# Fitting a nanobody to a methionine-rich surface of FlbT

The site on the bacterial flagellar biosynthesis repressor FlbT poses a mixed chemical problem. Its helices display flexible, oily methionines and leucines beside polar groups, including a histidine, a glutamine and an aspartate. A binder has to cover the former without leaving the latter buried and unpaired.

Target sequence: MPLKVRLKPSEKIVINGAVVTAGDSGATLVLHNKAALLRAKDIMQESDANTPAKRIYFMIMLMYLDPESKQDYMDRYMEFMMDMMSAVQLPPIKKSLSLIHLDVANGDLYRALKTCRAVMKLESELLEYEQTDVETKETAS

Starting nanobody: QVQLVESGGGLVQPGRSLRLSCAASGYTISGRYSAWYRQAPGKQRELVASIYGEDFIVYADSVKGRFTISRDNGKNTVYLQMNSLKPEDTAVYYCNVGGSSYWGQGTQVTVSS

Structure prediction before any mutation:
């Protein structure tokens, strides 16, 4: 069951930890075996991991892309997850964090990343809403 | 030196209960991560339950409502109460503490008529 992956011109993808860049005409890759694969849009840089959900995502991403160092990343992931769980009040987010941990503990790292992206999106929306509220109140006074 | 000793496994009929124990030495479990995993023949090892601190408890969907993880900090022991056991709960159960760092040798649970 080969997987076809279409890349736009100059698009980057990571396959089993190797960074691959398509040429000027793009590329179609056919993967005949399982691989740890993540598109550039889903790759997080360390400098961008500056919120609780993003720190969790970054650790899971490292475990997924670099399984030889998984133990070190797991310990940091646990610290970030515990910190976020203790700080979060919203039940839907707590439920999603529990699902992420279940997947990580069972080695379903790609699925954990997908769930974590949903949490990051909600986190970003909540932060934008709070920022807009604060700016409105400050300018009104 | 960290040692984890699981006990309480055995052969039981469906619908019955077992209580697994994991006594830790050389490692203090209070306030830290503890978990139970299981592995059935031919299957991957899966998380059954985990506990971190006082409030972070996670269960696999297949055991929710039937299994309860707990600990006794005075005895430095983690427990798994397994109620309403089913044949699909048959597996070797492993205690895990310290994230992925320390594992017990496993205790067999067999649920069969």
């Amino acid at each position: 069951m080969p997987l076809k992956v279409r890349l736009k011109p100059s698009e980057k993808i990571v396959i089993n930890g190797a960074v691959v860049t398509a040429g000027d005409s793009g590329a179609t890759l056919v993967l005949h075996n399982k691989a740890a694969l993540l598109r550039a849009k889903d790759i997080m840089q360390e400098s961008d991991a500056n919120t609780p959900a993003k720190r969790i995502y970054f650790m899971i991403m490292l475990m997924y892309l670099d399984p030889e160092s998984k133990q070190d990343y797991m310990d940091r992931y646990m610290e970030f997850m515990m910190d976020m769980m203790s700080a979060v009040q919203l039940p839907p987010i707590k439920k999603s964090l529990s699902l992420i941990h279940l997947d990580v503990a069972n080695g379903d790292l790609y699925r954990a990343l997908k769930t974590c992206r949903a949490v990051m999106k909600l986190e970003s929306e909540l932060l934008e809403y709070e920022q807009t509220d604060v700016e409105t109140k400050e300018t009104a006074s | 030196q960290v040692q984890l000793v699981e006990s309480g496994g055995g052969l039981v009929q469906p619908g019955r209960s077992l209580r697994l124990s994991c006594a830790a030495s050389g490692y203090t479990i209070s306030g830290r991560y503890s978990a139970w995993y299981r592995q059935a023949p031919g299957k991957q090892r899966e998380l059954v339950a985990s506990i971190y601190g006082e409030d972070f408890i996670v269960y696999a969907d297949s055991v929710k409502g039937r299994f309860t993880i707990s600990r006794d900090n005075g005895k430095n022991t983690v427990y798994l109460q397994m109620n309403s056991l089913k044949p699909e709960d048959t597996a070797v159960y492993y205690c895990n503490v310290g994230g992925s760092s320390y594992w017990g040798q496993g205790t067999q649970v067999t649920v069969s008529s």

All structures and outcomes here are computed, and none has experimental confirmation. Numbering runs sequentially along each chain and follows no antibody scheme.

At the start, the binder's Tyr33 in CDR1 lies against target Met78 and His101, hydrogen bonding to the histidine. In CDR2, Tyr52 meets target Met82, Phe56 covers Met81, Met85 and His101, and Val58 rests on Ser98. Framework residues Tyr37 and Leu47 reach the target around Leu102, Ala105 and Asn106. Each trial alters the parent sequence, meaning the best design so far.

## Trial 1

The changes are tyrosine 33 to phenylalanine, serine 50 to alanine and valine 58 to glycine. This variant is predicted to bind far worse, and the parent stays.

No reliable pose emerges. Phenylalanine lacks the hydroxyl for a hydrogen bond to target His101, alanine removes another hydroxyl near that histidine, and glycine gives up the side chain resting on target Ser98. Any of these could matter.

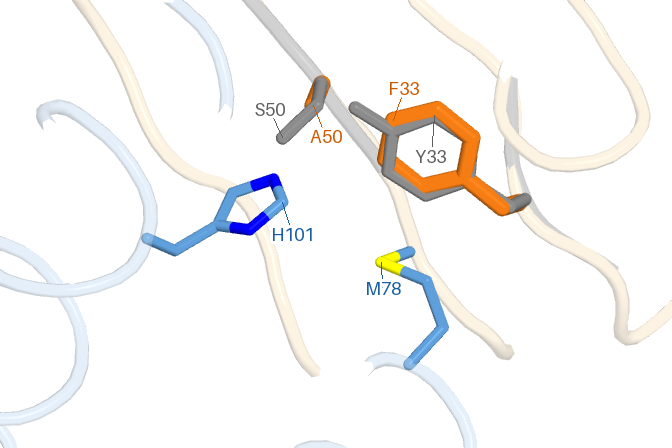
Tyrosine 33 to phenylalanine and serine 50 to alanine, overlaid on the parent's pose near target Met78 and His101, with old side chains gray, new ones orange and target residues blue. The close-ups each come from a single predicted structure, whose polar contacts are dashed; a bond that most other predictions lack is treated as absent in the text.

## Trial 2

With tyrosine 52 to arginine, glycine 98 to phenylalanine and serine 100 to arginine, the predicted association deteriorates. The parent is kept.

Arg52 puts a charge where a ring lay on target Met82. The other two changes add bulk in CDR3, which only grazes the target around Asp75. A poor match to the methionine is plausible, but the variant's placement is too uncertain to confirm it.

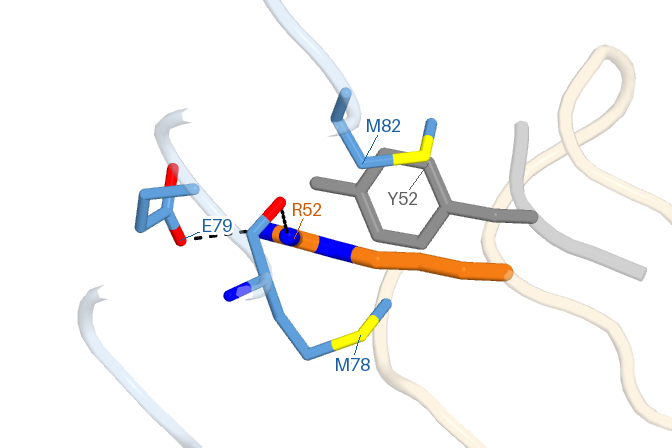
Tyrosine 52 to arginine, with target Met78, Glu79 and Met82.

## Trial 3

Changes: serine 34 to threonine, glutamate 54 to aspartate and valine 58 to alanine. Modelled hold on the target: far looser. None is carried forward.

The binder has no dependable pose. Of the three original residues, only Val58 makes steady contact, with target Ser98, so trimming it is the most direct suspect. Indirect effects from the other two remain possible.

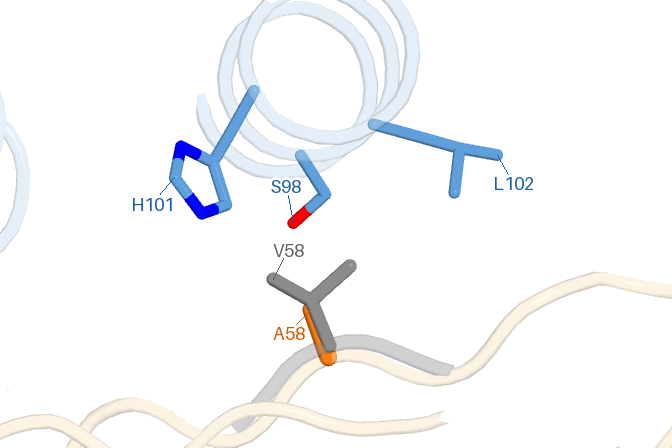
Valine 58 to alanine, overlaid on the parent's pose beside target Ser98, His101 and Leu102.

## Trial 4

If the binder takes on phenylalanine 56 to leucine, tyrosine 59 to phenylalanine and glycine 98 to arginine, its engagement is expected to be severely impaired. The parent stands.

Phe56 spans target Met81, Met85 and His101, whereas positions 59 and 98 only brush the surface. Aromatic faces pair well with methionine sulfur, and leucine may cover this patch less fully. With no settled pose, that remains an inference.

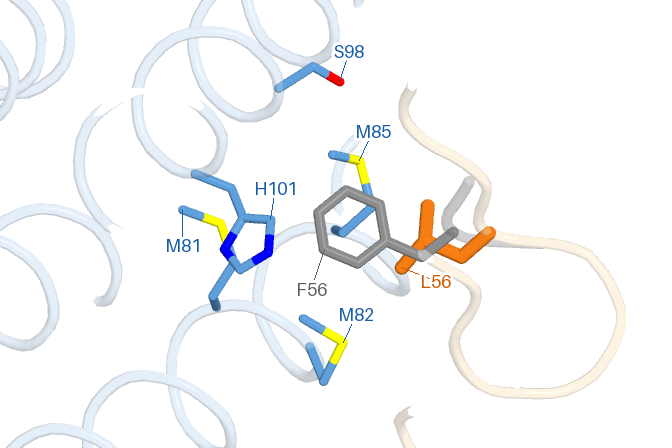
Phenylalanine 56 to leucine, overlaid on the parent's pose among target Met81, Met82, Met85, Ser98 and His101.

## Trial 5

The variant with glycine 99 to asparagine and serine 100 to leucine shows far better predicted binding. It becomes the parent sequence.

Gly99 had no steady contact. Asn99 hydrogen bonds to target Asp75, makes a backbone hydrogen bond with Gln71 and lies against Met78. Ser100 only skimmed the target, while Leu100 settles onto Met74. CDR3 now offers an amide to the acid and a hydrocarbon to the methionine, and both may contribute.

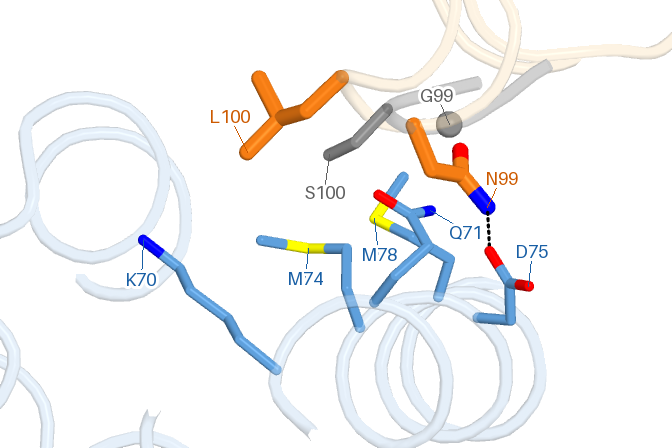
Glycine 99 to asparagine and serine 100 to leucine, with target Lys70, Gln71, Met74, Asp75 and Met78.

## Trial 6

Once tyrosine 33 to glycine and tyrosine 59 to glycine are made, the computed interaction is strengthened. Both changes enter the parent sequence.

Gly33 loses the hydrogen bond to target His101 and keeps only a faint contact with Met78. Gly59, in CDR2, gives up a marginal contact with target Leu102. These losses do not explain the gain, though they show that this design can do without Tyr33.

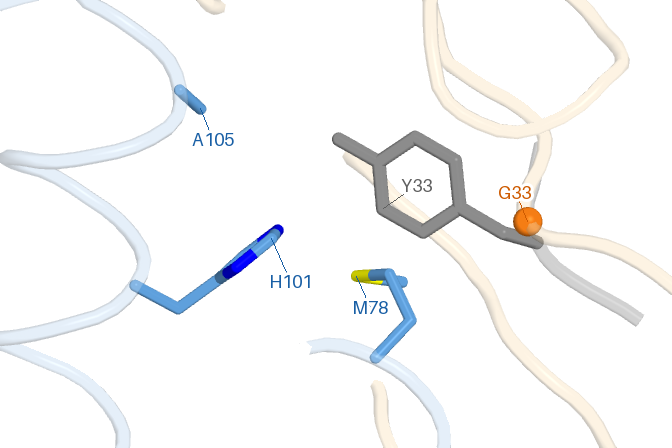
Tyrosine 33 to glycine, with target Met78, His101 and Ala105.

## Trial 7

This variant combines serine 34 to threonine, valine 58 to alanine and asparagine 99 to glycine. It is predicted to bind far worse, so the parent stays.

No credible pose remains. In the parent, Val58 now touches target Ser98, His101 and Leu102, and Asn99 bonds to Asp75. Shrinking both probably weakens two separate parts of the interface. Thr34 again accompanies Ala58, so their effects cannot be separated.

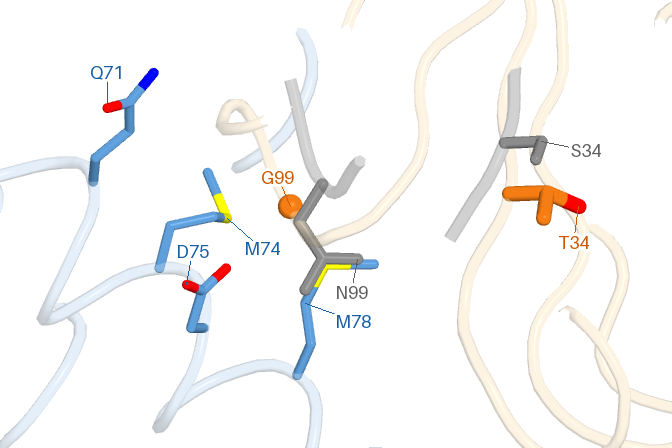
Asparagine 99 to glycine and serine 34 to threonine, with target Gln71, Met74, Asp75 and Met78.

## Trial 8

With aspartate 55 to phenylalanine, asparagine 99 to aspartate and serine 101 to alanine, the modelled association deteriorates sharply. All three are dropped.

The pose is unresolved, but the chemistry suggests a cause. Asp99 replaces a hydrogen bond donor with a negative charge beside target Asp75. Ala101 also removes the hydroxyl that bonds to target Gln71. Asp55, in CDR2, had only glancing contact with target Met85 and Ser86.

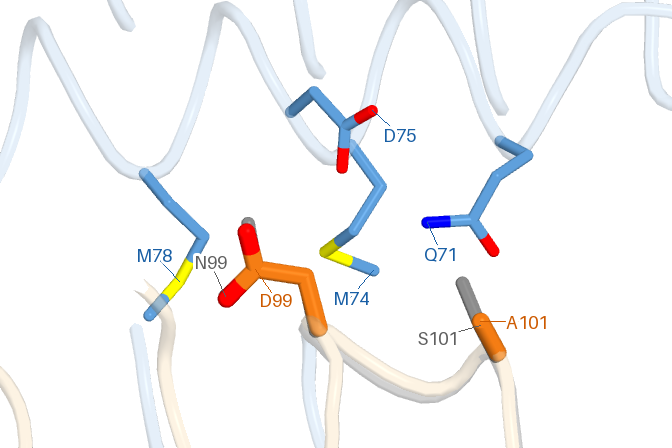
Asparagine 99 to aspartate and serine 101 to alanine, overlaid on the parent's pose near target Gln71, Met74, Asp75 and Met78.

## Trial 9

Changes: phenylalanine 56 to isoleucine and glycine 98 to glutamine. Predicted hold on the target: far looser. The parent is unchanged.

The binder cannot be placed reliably. As in trial 4, an aliphatic side chain replaces the ring over target Met81 and Met85, so hydrophobicity alone may be insufficient there. Both trials also enlarge Gly98, however, and crowding near target Gln71 and Asp75 is another explanation.

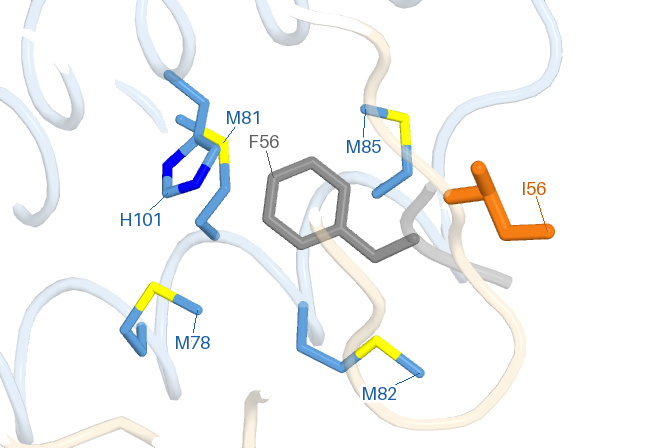
Phenylalanine 56 to isoleucine, overlaid on the parent's pose among target Met78, Met81, Met82, Met85 and His101.

## Trial 10

If the binder takes on arginine 32 to glutamine and asparagine 99 to glutamine, its engagement is expected to be greatly impaired. Neither change is kept.

In CDR1, Arg32 formed a salt bridge with target Asp75, while Gln32 has no steady contact. Gln99 retains the backbone hydrogen bond with target Gln71 and the contact with Met78, but loses the bond to Asp75. Its extra methylene may misplace the amide. The target's aspartate thus loses both partners at once.

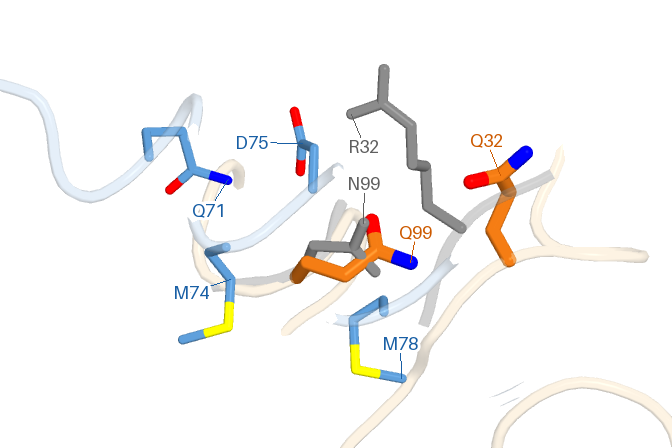
Asparagine 99 to glutamine and arginine 32 to glutamine, with target Gln71, Met74, Asp75 and Met78.

## Trial 11

The variant with phenylalanine 56 to tyrosine and serine 101 to threonine shows far poorer predicted binding. The parent is retained.

Both changes are conservative, yet no trustworthy pose results. Tyr56 brings a hydroxyl to the largely nonpolar patch at target Met81 and Met85, where burying it could be costly. The added methyl of Thr101 might disturb the hydrogen bond to target Gln71.

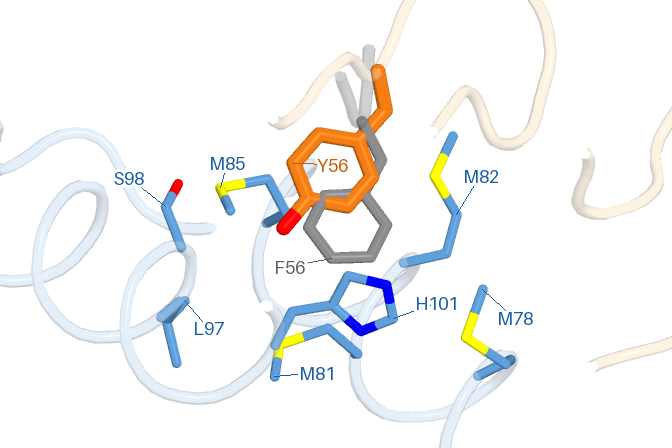
Phenylalanine 56 to tyrosine, overlaid on the parent's pose near target Met81, Met85, Ser98 and His101.

## Trial 12

Once arginine 32 to lysine, glycine 33 to tyrosine and tyrosine 52 to leucine are made, the computed interaction is strengthened. This variant becomes the parent sequence.

Tyr33 regains its packing against target Met78 and His101, along with the hydrogen bond. Leu52 keeps the contacts Tyr52 had with target Met78 and Met82 and adds Met81, suggesting that its branched shape nests well among methionines. Meanwhile, the binder's Phe56 leaves His101, and Lys32 loses the salt bridge to Asp75. The gain belongs to the set, but the dispensable salt bridge points toward Asn99 as the costlier loss in trial 10.

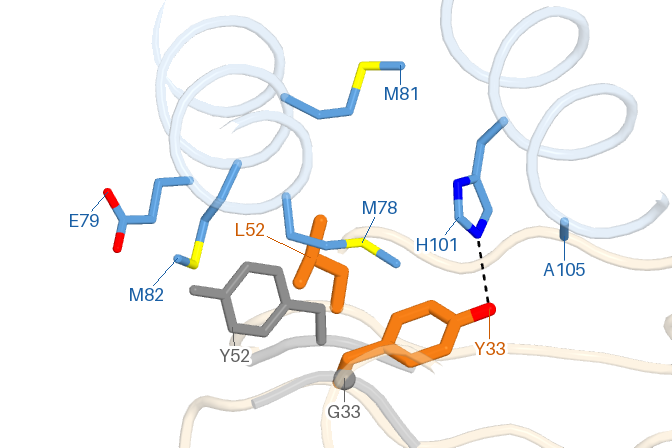
Tyrosine 52 to leucine and glycine 33 to tyrosine, with target Met78, Met81, Met82 and His101.

## Trial 13

The changes are tyrosine 33 to leucine and serine 50 to threonine. The variant is predicted to bind far worse, and the parent stays.

Its pose is uncertain. Leucine cannot hydrogen bond to target His101, but neither could the glycine tolerated earlier, so that loss is an incomplete explanation. Leucine's shape may fit poorly, or Thr50 may crowd the histidine that Ser50 just reaches.

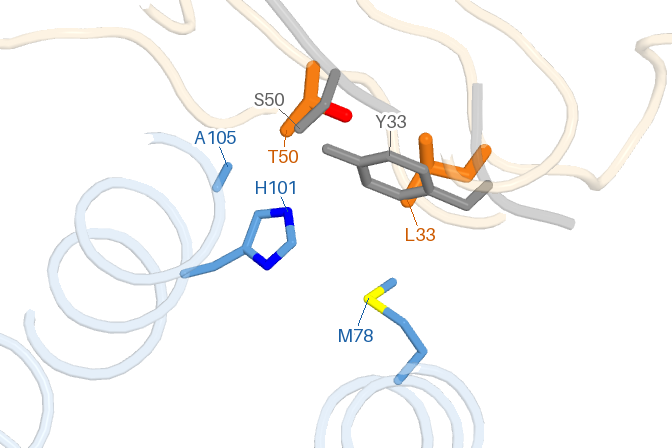
Tyrosine 33 to leucine and serine 50 to threonine, with target Met78, His101 and Ala105.

## Trial 14

With leucine 52 to tyrosine and asparagine 99 to glycine, the predicted association deteriorates sharply. Both reversions are discarded.

No convincing pose is found. Tyrosine replaces the leucine nestled among target Met78, Met81 and Met82, but earlier parents accommodated it. Losing the Asn99 side chain, with its bond to target Asp75, therefore seems the likelier cause.

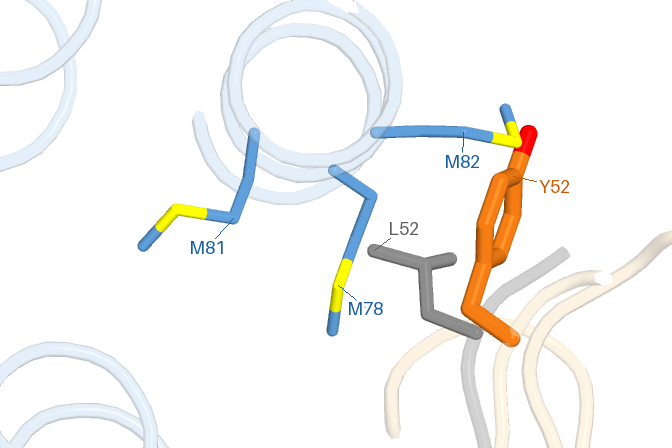
Leucine 52 to tyrosine, overlaid on the parent's pose beside target Met78, Met81 and Met82.

## Trial 15

Changes: tyrosine 33 to phenylalanine, valine 58 to tryptophan and serine 101 to histidine. Modelled hold on the target: far looser. The parent stands.

Tryptophan may be too large for the space Val58 fills against target Ser98, His101 and Leu102. Phe33 also forfeits a hydrogen bond, and position 101 gains bulk near target Gln71. Without a reliable pose, the causes stay entangled.

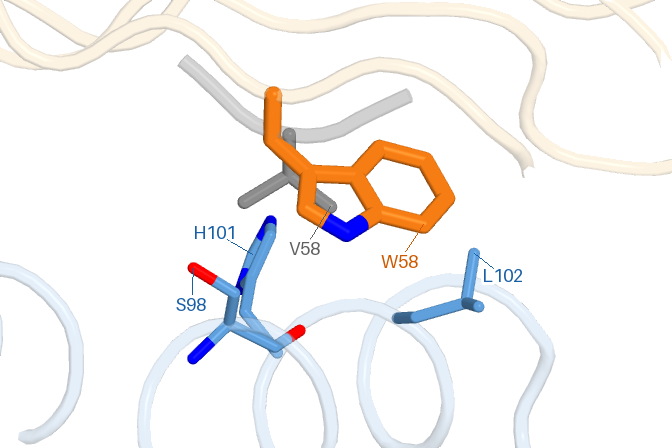
Valine 58 to tryptophan, overlaid on the parent's pose beside target Ser98, His101 and Leu102.

## Trial 16

If the binder takes on phenylalanine 56 to isoleucine and asparagine 99 to leucine, its engagement is expected to be severely impaired. Neither is carried forward.

Again there is no dependable pose. Leucine resembles asparagine in size, but its side chain cannot hydrogen bond to target Asp75. Isoleucine removes the ring that now lies on target Met81, Met85 and Ser98. Either loss could suffice.

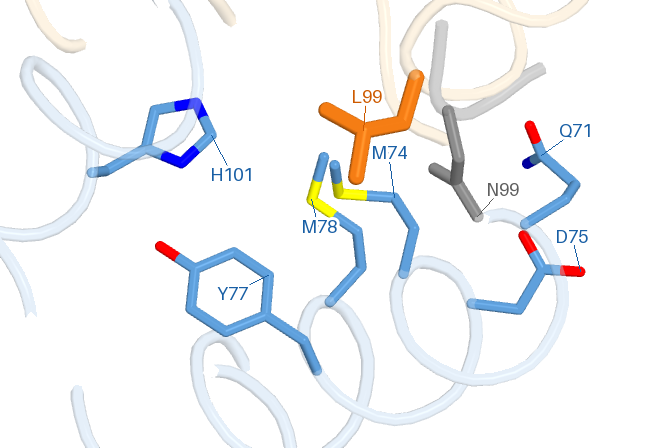
Asparagine 99 to leucine, overlaid on the parent's pose near target Gln71, Met74, Asp75 and Met78.

## Trial 17

The variant with glycine 98 to serine and serine 101 to arginine shows essentially unchanged predicted binding. The parent is kept.

Ser98 grazes target Gln71 just as glycine did. Arg101 turns a faint contact with Gln71 into packing and adds a salt bridge to target Asp75. The lack of a net gain may reflect the cost of desolvating the charges and ordering a long side chain.

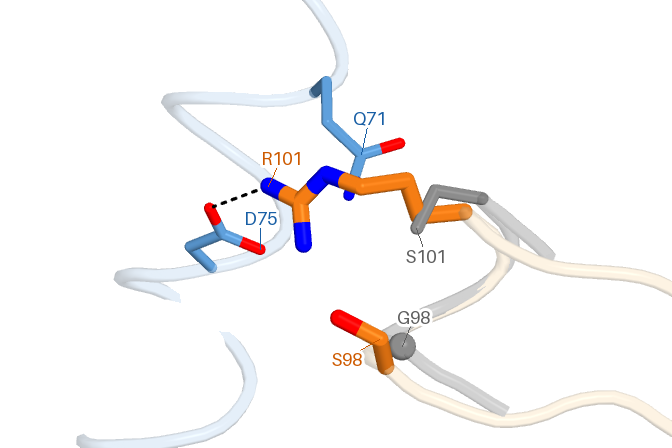
Serine 101 to arginine and glycine 98 to serine, with target Gln71 and Asp75.

## What this target wants from a binder

The best design comes from trial 12. It has a confidently modelled interface and is predicted to bind far better than the start, from which it differs by Lys32, Leu52, Gly59, Asn99 and Leu100.

Final sequence: QVQLVESGGGLVQPGRSLRLSCAASGYTISGKYSAWYRQAPGKQRELVASILGEDFIVGADSVKGRFTISRDNGKNTVYLQMNSLKPEDTAVYYCNVGNLSYWGQGTQVTVSS

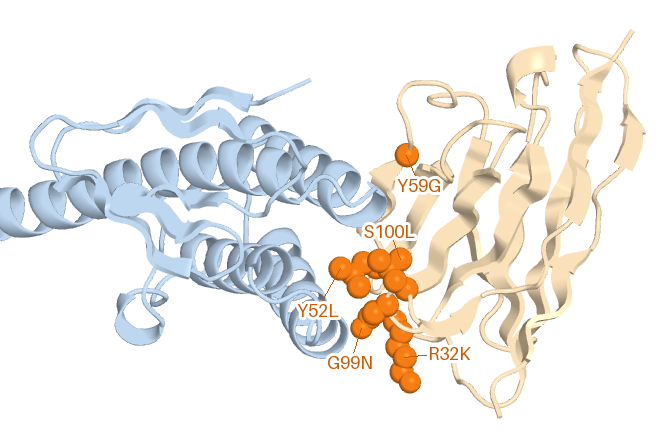
The final complex, with the target pale blue, the binder pale orange and side chains that differ from the start shown as orange spheres.

Because every trial combines changes, preferences at single positions are inferences. The predictions favor nonpolar side chains on the target's methionines: Leu52 among Met78, Met81 and Met82, Phe56 over Met81 and Met85, and Leu100 on Met74. They also favor a medium-sized Val58 against target Ser98, His101 and Leu102. Framework Tyr37 and Leu47, never varied, complete the interface around target Ala105.

For polar contacts, the predictions favor a short, neutral amide at binder position 99, where asparagine bonds to target Asp75. Tyr33 suits target Met78 and His101, although glycine is tolerated there in one background. Salt bridges to Asp75 appear optional.

The predictions argue against replacing Asn99 or Phe56, even with close relatives, and against shrinking or greatly enlarging Val58. Large residues at binder position 98 and a charge at position 52 also appear only in variants that fare worse.